# Stepwise mutation of a minibinder against a Holliday junction resolvase

The target is a Holliday junction resolvase, an enzyme that cleaves four-way DNA junctions. The binding site comprises an exposed β-strand and the helices and loops around it.

Target sequence: MTKSRAKGARAELEFAGLCFDNLGIKVERNLEQSRAGGHDLIGLVGWAPEVKARADIPGRSELLSMWAQTLDQANRASAKPVLAVKVNRRGWTIYVDLADLNDSWQRCKSWAAIEPEDFFQLVREGM

Starting binder, 64 residues: MEEDDILIVEIKKDNAEFTLSDEDGEFVRMRRRIEAPIITFSVLKDFLEENIKEAVKLFKEKKK

In the starting complex, the binder's first strand pairs with the target strand at Trp111 and Ala113, while its helix lies against target Leu98, Leu101, Trp105 and Leu122. All structures and changes in binding described here are computed, and none is measured. Each step mutates the template, meaning the best design so far, and is compared with it.

## Step 1. E10Y

Glu10, on the binder's first strand, packs against target Ala113. In silico, E10Y should greatly raise affinity for the target, and the variant becomes the template.

Tyr10 keeps the Ala113 contact, but the binder shifts. Its Asp4 and Ile6 now reach target Arg60, and Ile6 also meets Leu64, while Met1 and Leu7 leave target Trp105. A phenol ring may cover this nonpolar patch better than a carboxylate, although the new pose could contribute as much.

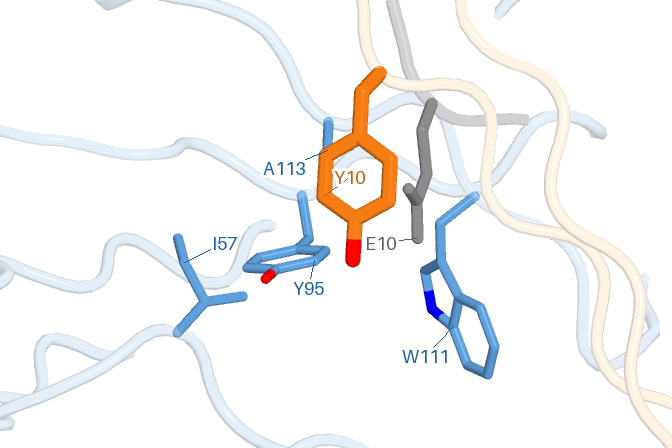
E10Y near target Ile57, Tyr95, Trp111 and Ala113, with the old side chain in gray, the new one in orange and target residues in blue. Throughout, dashed lines are the polar contacts of just the one model drawn; the discussion ignores those that don't recur across predictions.

## Step 2. M1Q and I11V

The binder's Met1 only grazes target Ser110, whereas Ile11 hydrogen-bonds to the Ala113 backbone and packs against Ile114. If M1Q and I11V are made, binding is likely to be much poorer, so the template stands.

Gln1 finds no stable partner, and Val11 retains the contacts of isoleucine. Binder Leu48 and Glu49 lose target Trp105. The small local changes do not explain so large a decline, and neither mutation can be singled out.

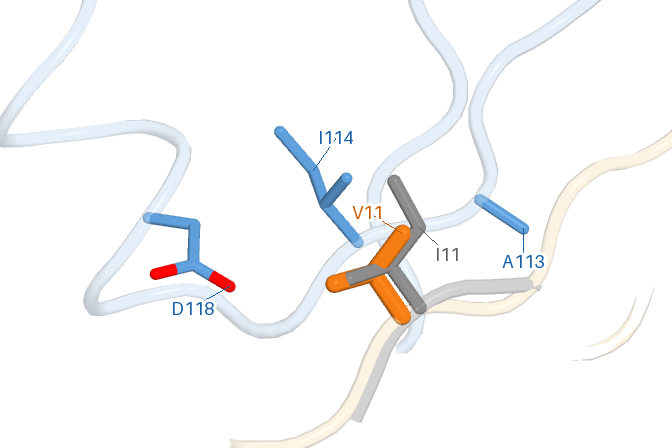
I11V near target Ala113, Ile114 and Asp118.

## Step 3. L7M

Leu7, in the binder's first strand, packs against target Leu98 and Ser110 and pairs with the backbone of Lys109 and Trp111. With L7M introduced, predicted affinity falls sharply, and leucine is retained.

Met7 loses both Leu98 and the backbone bond to Lys109. Methionine is also hydrophobic, but its flexible, unbranched chain probably fits this space less well than leucine does.

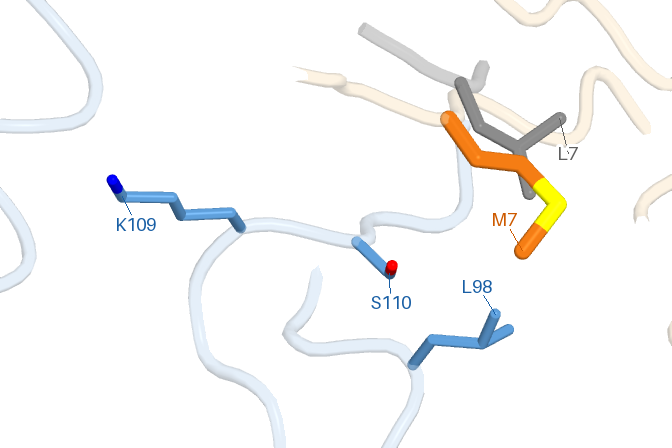
L7M near target Leu98, Lys109 and Ser110.

## Step 4. I8T

The next strand residue, binder Ile8, rests against target Leu63 and Trp111. In silico, I8T should lower affinity substantially, and it is not carried forward.

Thr8 still touches Trp111 but no longer reaches Leu63. Threonine preserves the β-branching that suits a strand, so the likely cost is a shorter, more polar side chain on a hydrophobic surface.

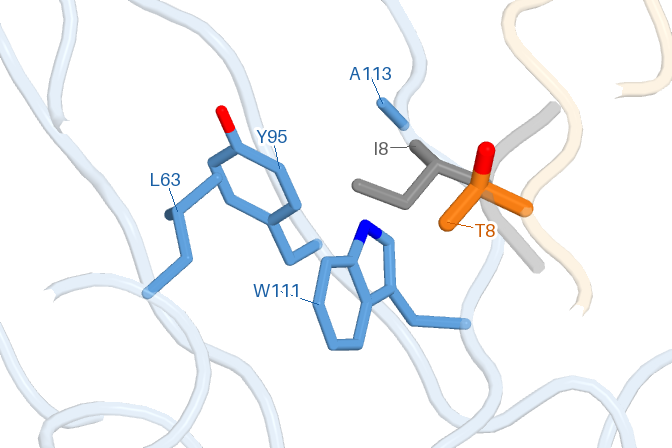
I8T near target Leu63, Tyr95, Trp111 and Ala113.

## Step 5. I6N

Binder Ile6, at the start of the strand, packs against target Arg60, Leu64, Lys109 and Trp111. If I6N is made, binding is likely to be far weaker, and the template is unchanged.

Asn6 trades this packing for a hydrogen bond to Trp111, and nearby binder Asp4 loses its bonds to target Arg60 and Lys109. The amide apparently cannot replace a side chain that fits among a leucine, an indole and the aliphatic stems of basic residues.

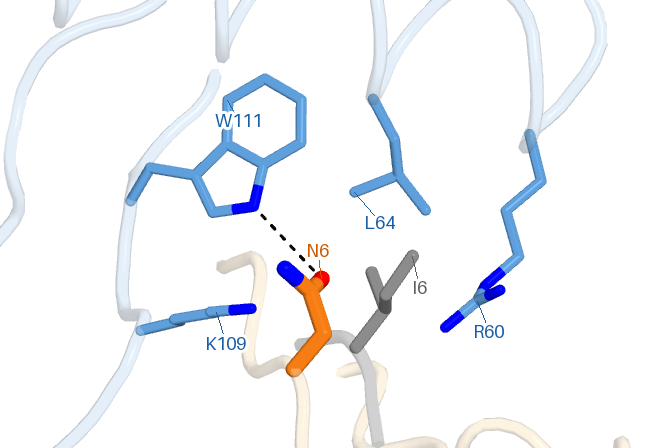
I6N near target Arg60, Leu64, Lys109 and Trp111.

## Step 6. K13T and L48Y

Binder Lys13, in the loop after the first strand, brushes target Glu115, and Leu48, in the helix, packs against Trp105. With K13T and L48Y introduced, predicted affinity drops steeply, and both are discarded.

The variant cannot be placed reliably on the target, so its contacts are unknown. Tyrosine may crowd the helix interface, but its effect cannot be separated from removal of the lysine's charge.

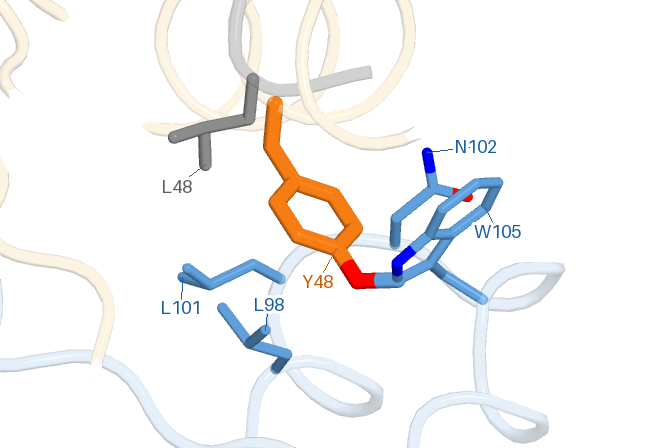
L48Y near target Leu98, Leu101, Asn102 and Trp105.

## Step 7. L7V and V9Q

Binder Leu7 contacts target Leu98 and Ser110, and both it and Val9 pair with the target backbone, Val9 at Trp111 and Ala113. In silico, L7V with V9Q should greatly lower affinity, so the template stays.

No dependable binding mode emerges. Valine may be too short to reach Leu98, and glutamine brings a polar group onto the same face of the strand. Either could disturb the pairing.

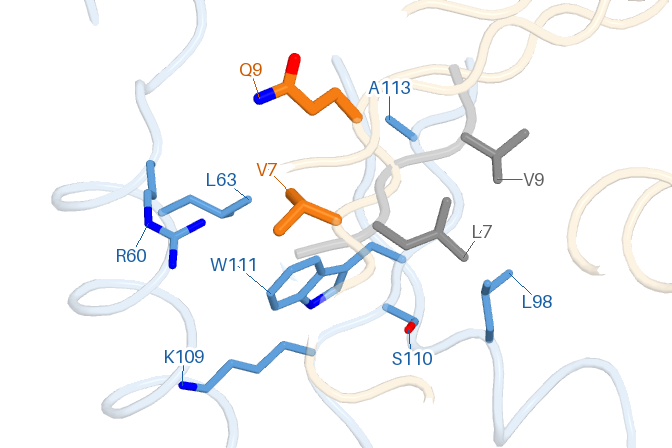
L7V and V9Q, with the variant laid onto the template's pose, near target residues including Leu98, Ser110, Trp111 and Ala113.

## Step 8. L44I

Leu44, in the binder's helix, makes no sustained contact with the target. If L44I is made, binding is likely to be better, and this variant becomes the template.

Ile44 packs against target Asp118. Binder Phe41, one turn away, gains Asp118 and a backbone hydrogen bond to Gln121 while leaving Glu125. Moving the side-chain branch closer to the backbone may let the two helices settle together more snugly.

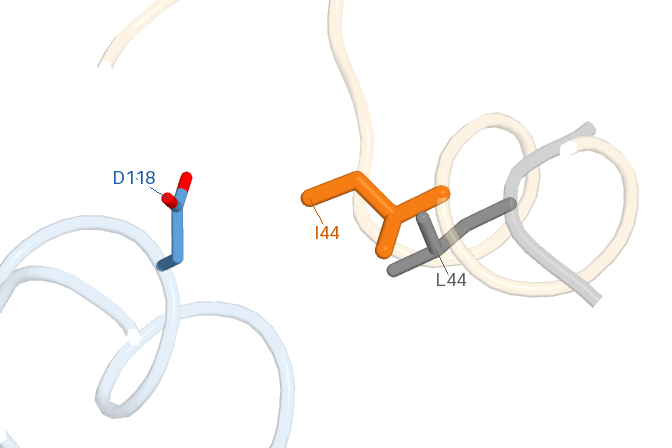
L44I beside target Asp118.

## Step 9. Y10W and I44Y

In the current template, binder Tyr10 packs against target Ile57 and Ala113, and Ile44 against Asp118. With Y10W and I44Y introduced, computed affinity falls heavily, and neither is kept.

The binder moves, and neither new ring holds a contact with the target. Binder Ile8 also loses target Leu63. One or both larger side chains probably fail to fit the previous arrangement.

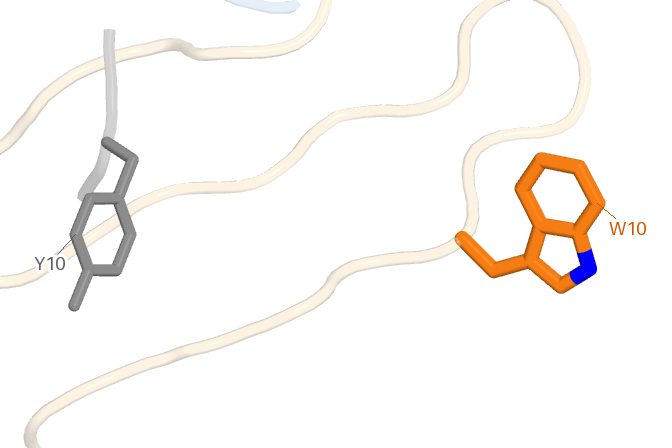
Y10W, with the old binder laid onto the new pose and no target residue near enough to draw.

## Step 10. I6F and R31E

Binder Ile6 now touches target Arg60, Lys109 and Trp111, while Arg31, on the third strand, has no lasting target contact. In silico, I6F with R31E should lower affinity considerably, leaving the template in place.

Phe6 exchanges Lys109 for Leu64, Glu31 gains no partner, and binder Ile8 loses target Leu63. The ring may displace the strand, or the charge reversal may affect the binder's own fold. This pair does not distinguish the two.

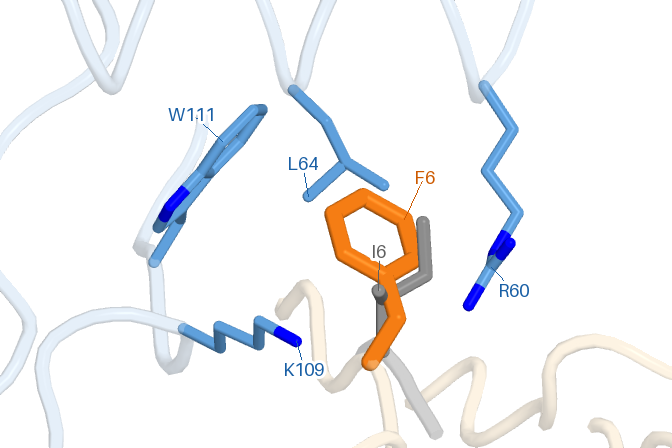
I6F near target Arg60, Leu64, Lys109 and Trp111.

## Step 11. I38K

Ile38 lies in the loop before the binder's helix, with no persistent target contact. If I38K is made, binding is likely to be comparable, and the template is retained.

Lys38 does not engage the target either, which probably explains why a charge is tolerated. Binder Phe41 and Ile44 lose target Asp118 as Phe41 regains Glu125, suggesting that the Asp118 contacts are not essential.

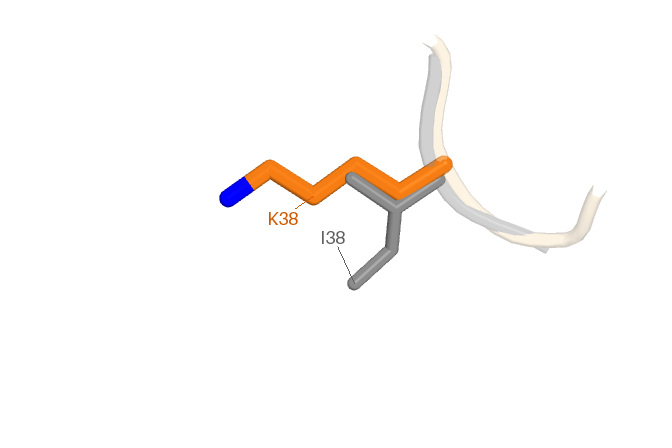
I38K, with no target residue near enough to draw.

## Step 12. F41H

Phe41, early in the binder's helix, packs against target Leu101, Asp118 and Leu122, and its backbone bonds to Gln121. With F41H introduced, predicted affinity falls sharply, and the mutation is dropped.

His41 keeps Leu122 and both packs against and hydrogen-bonds to Glu125, but loses the other partners. The polar imidazole is probably a poor substitute for a hydrophobic side chain beside the target's leucines, even with new hydrogen bonds.

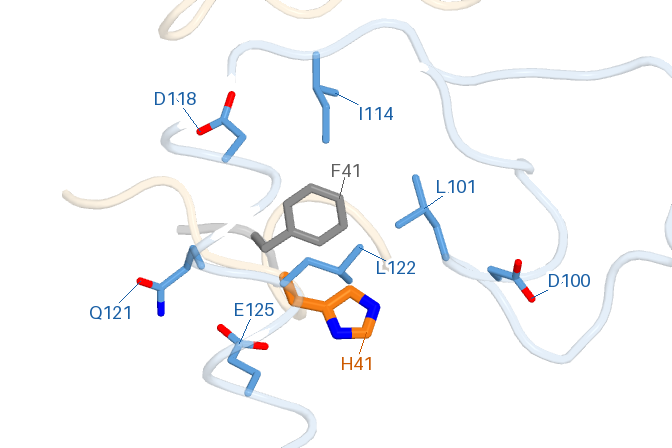
F41H near target Leu101, Asp118, Gln121, Leu122 and Glu125.

## Step 13. E49R

Glu49, midway along the binder's helix, hydrogen-bonds to target Asn102 and packs against Trp105. In silico, E49R should markedly lower affinity, so glutamate stays.

Arg49 only skims Asn102 and loses Trp105. A carboxylate accepts hydrogen bonds, whereas the longer guanidinium side chain donates them, so arginine probably cannot reproduce the interaction with this target loop.

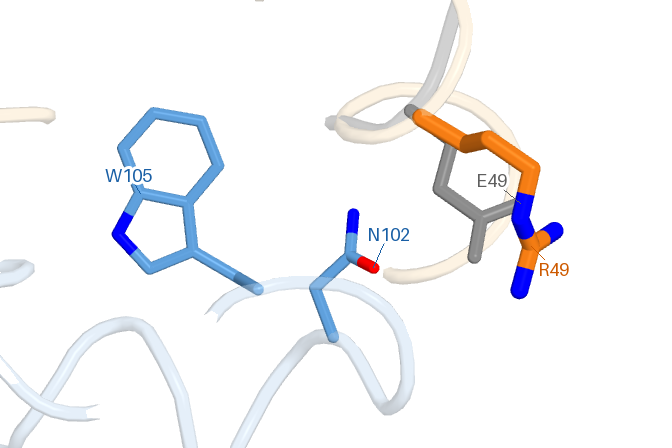
E49R near target Asn102 and Trp105.

## Step 14. D5Y and F41I

Binder Asp5, just before the first strand, lightly touches target Arg60, Cys108 and Lys109, while Phe41 packs against Leu101, Asp118 and Leu122. If D5Y and F41I are made, binding is likely to be poorer, and the template holds.

Tyr5 reaches Trp105, and Ile41 packs against Leu101, Gln121, Leu122 and Glu125. However, binder Asp4 loses its bond to target Arg60, and Leu7 its pairing with Lys109. Disturbance at the start of the strand may outweigh the added packing, though neither mutation is tested alone.

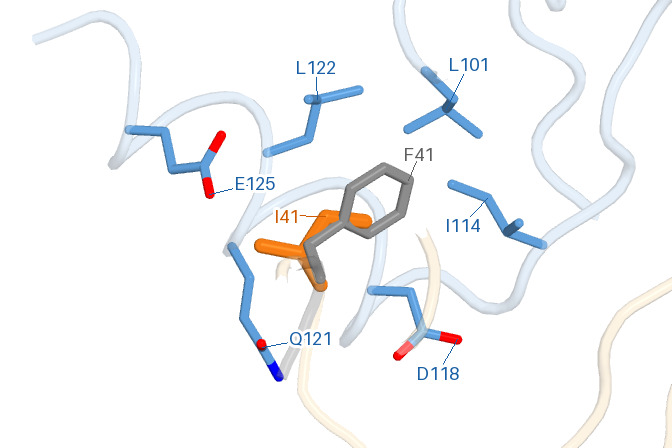
F41I near target Leu101, Asp118, Gln121, Leu122 and Glu125.

## Step 15. L7Y

Binder Leu7 still lies against target Leu98 and Ser110, within the paired strand. With L7Y introduced, predicted affinity declines steeply, and leucine remains.

The calculation yields no trustworthy complex. Tyrosine may be too bulky here. Together with the methionine and valine variants, the latter also carrying V9Q, this suggests that the site selects for leucine's shape as well as its hydrophobicity.

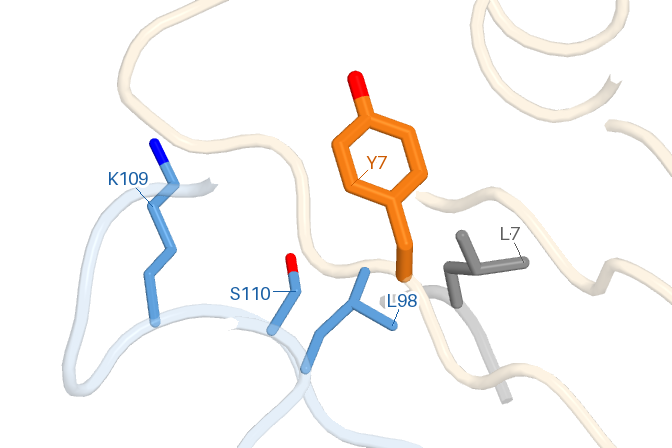
L7Y near target Leu98, Lys109 and Ser110.

## Step 16. L20I and F41L

Leu20, on the binder's second strand, has no stable target contact, and Phe41 sits against target Leu101, Asp118 and Leu122. In silico, L20I with F41L should raise affinity, and the pair enters the template.

Ile20 likewise makes no steady contact, while Leu41 packs against Gln121, Leu122 and Glu125. Binder Met1 gains a backbone bond to target Arg107, Ile6 trades Lys109 for Leu64, and Leu7 regains Trp105. Leucine may suit the target helix, and β-branched isoleucine may steady the binder's sheet, but the gain cannot be assigned to either.

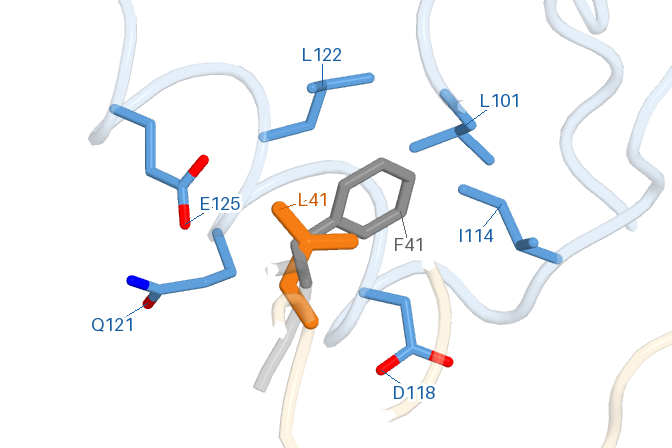
F41L near target Leu101, Asp118, Gln121, Leu122 and Glu125.

## Step 17. V9L

Binder Val9 pairs with the backbone of target Trp111 and Ala113 and packs against Ala112. If V9L is made, binding is likely to be weaker, so valine is kept.

Leu9 preserves the backbone bonds but loses Ala112, and neighboring Tyr10 leaves target Ile57 and Tyr95. A new salt bridge from binder Lys12 to target Glu115 does not appear to compensate. Compact, β-branched valine probably fits the paired strands better than a longer side chain.

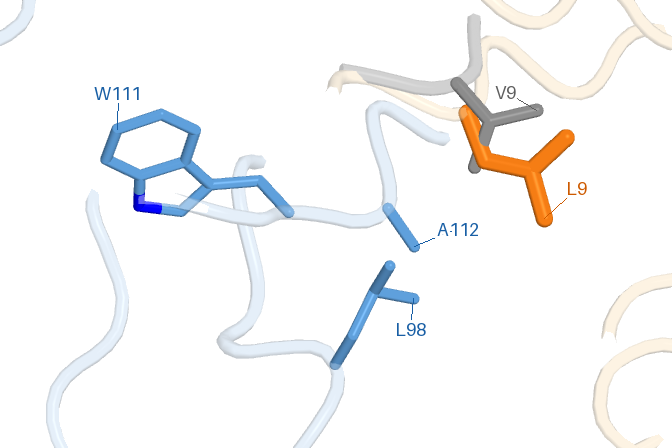
V9L near target Leu98, Trp111 and Ala112.

## The final design and what the target favors

The best design is the template from step 16, carrying E10Y, L20I, F41L and L44I. Its interface is modelled with confidence, and it is predicted to bind far better than the starting binder.

Final binder: MEEDDILIVYIKKDNAEFTISDEDGEFVRMRRRIEAPIITLSVIKDFLEENIKEAVKLFKEKKK

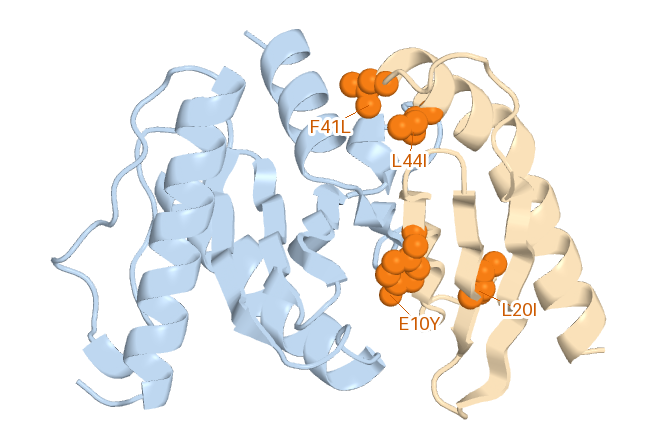
The final complex, with the target in pale blue, the binder in pale orange and side chains that differ from the start as orange spheres.

The predictions favor a binder strand paired with the target backbone from Lys109 to Ala113 and lined with closely fitting, largely nonpolar side chains. On one face, binder Ile6 covers target Arg60, Leu64 and Trp111, Ile8 meets Leu63 and Trp111, and Tyr10 spans Ile57, Tyr95 and Ala113. On the other, binder Leu7 reaches target Leu98 and Trp105, and the small Val9 fits against Ala112.

Along the binder's helix, the models favor a hydrophobic residue at position 41 against target Leu122, with leucine in the best design, and isoleucine at position 44. Binder Leu48 and Ile52 pack around target Leu98, and Glu49 supplies a hydrogen-bond acceptor near Asn102 and Ser104. Position 38, off the interface, tolerates lysine.

The predictions argue against asparagine at binder position 6, threonine at 8, histidine at 41, arginine at 49, and reshaping Leu7 or Val9. Larger aromatic rings at positions 6, 10, 44 and 48 also warrant caution, although each is tested only alongside another mutation.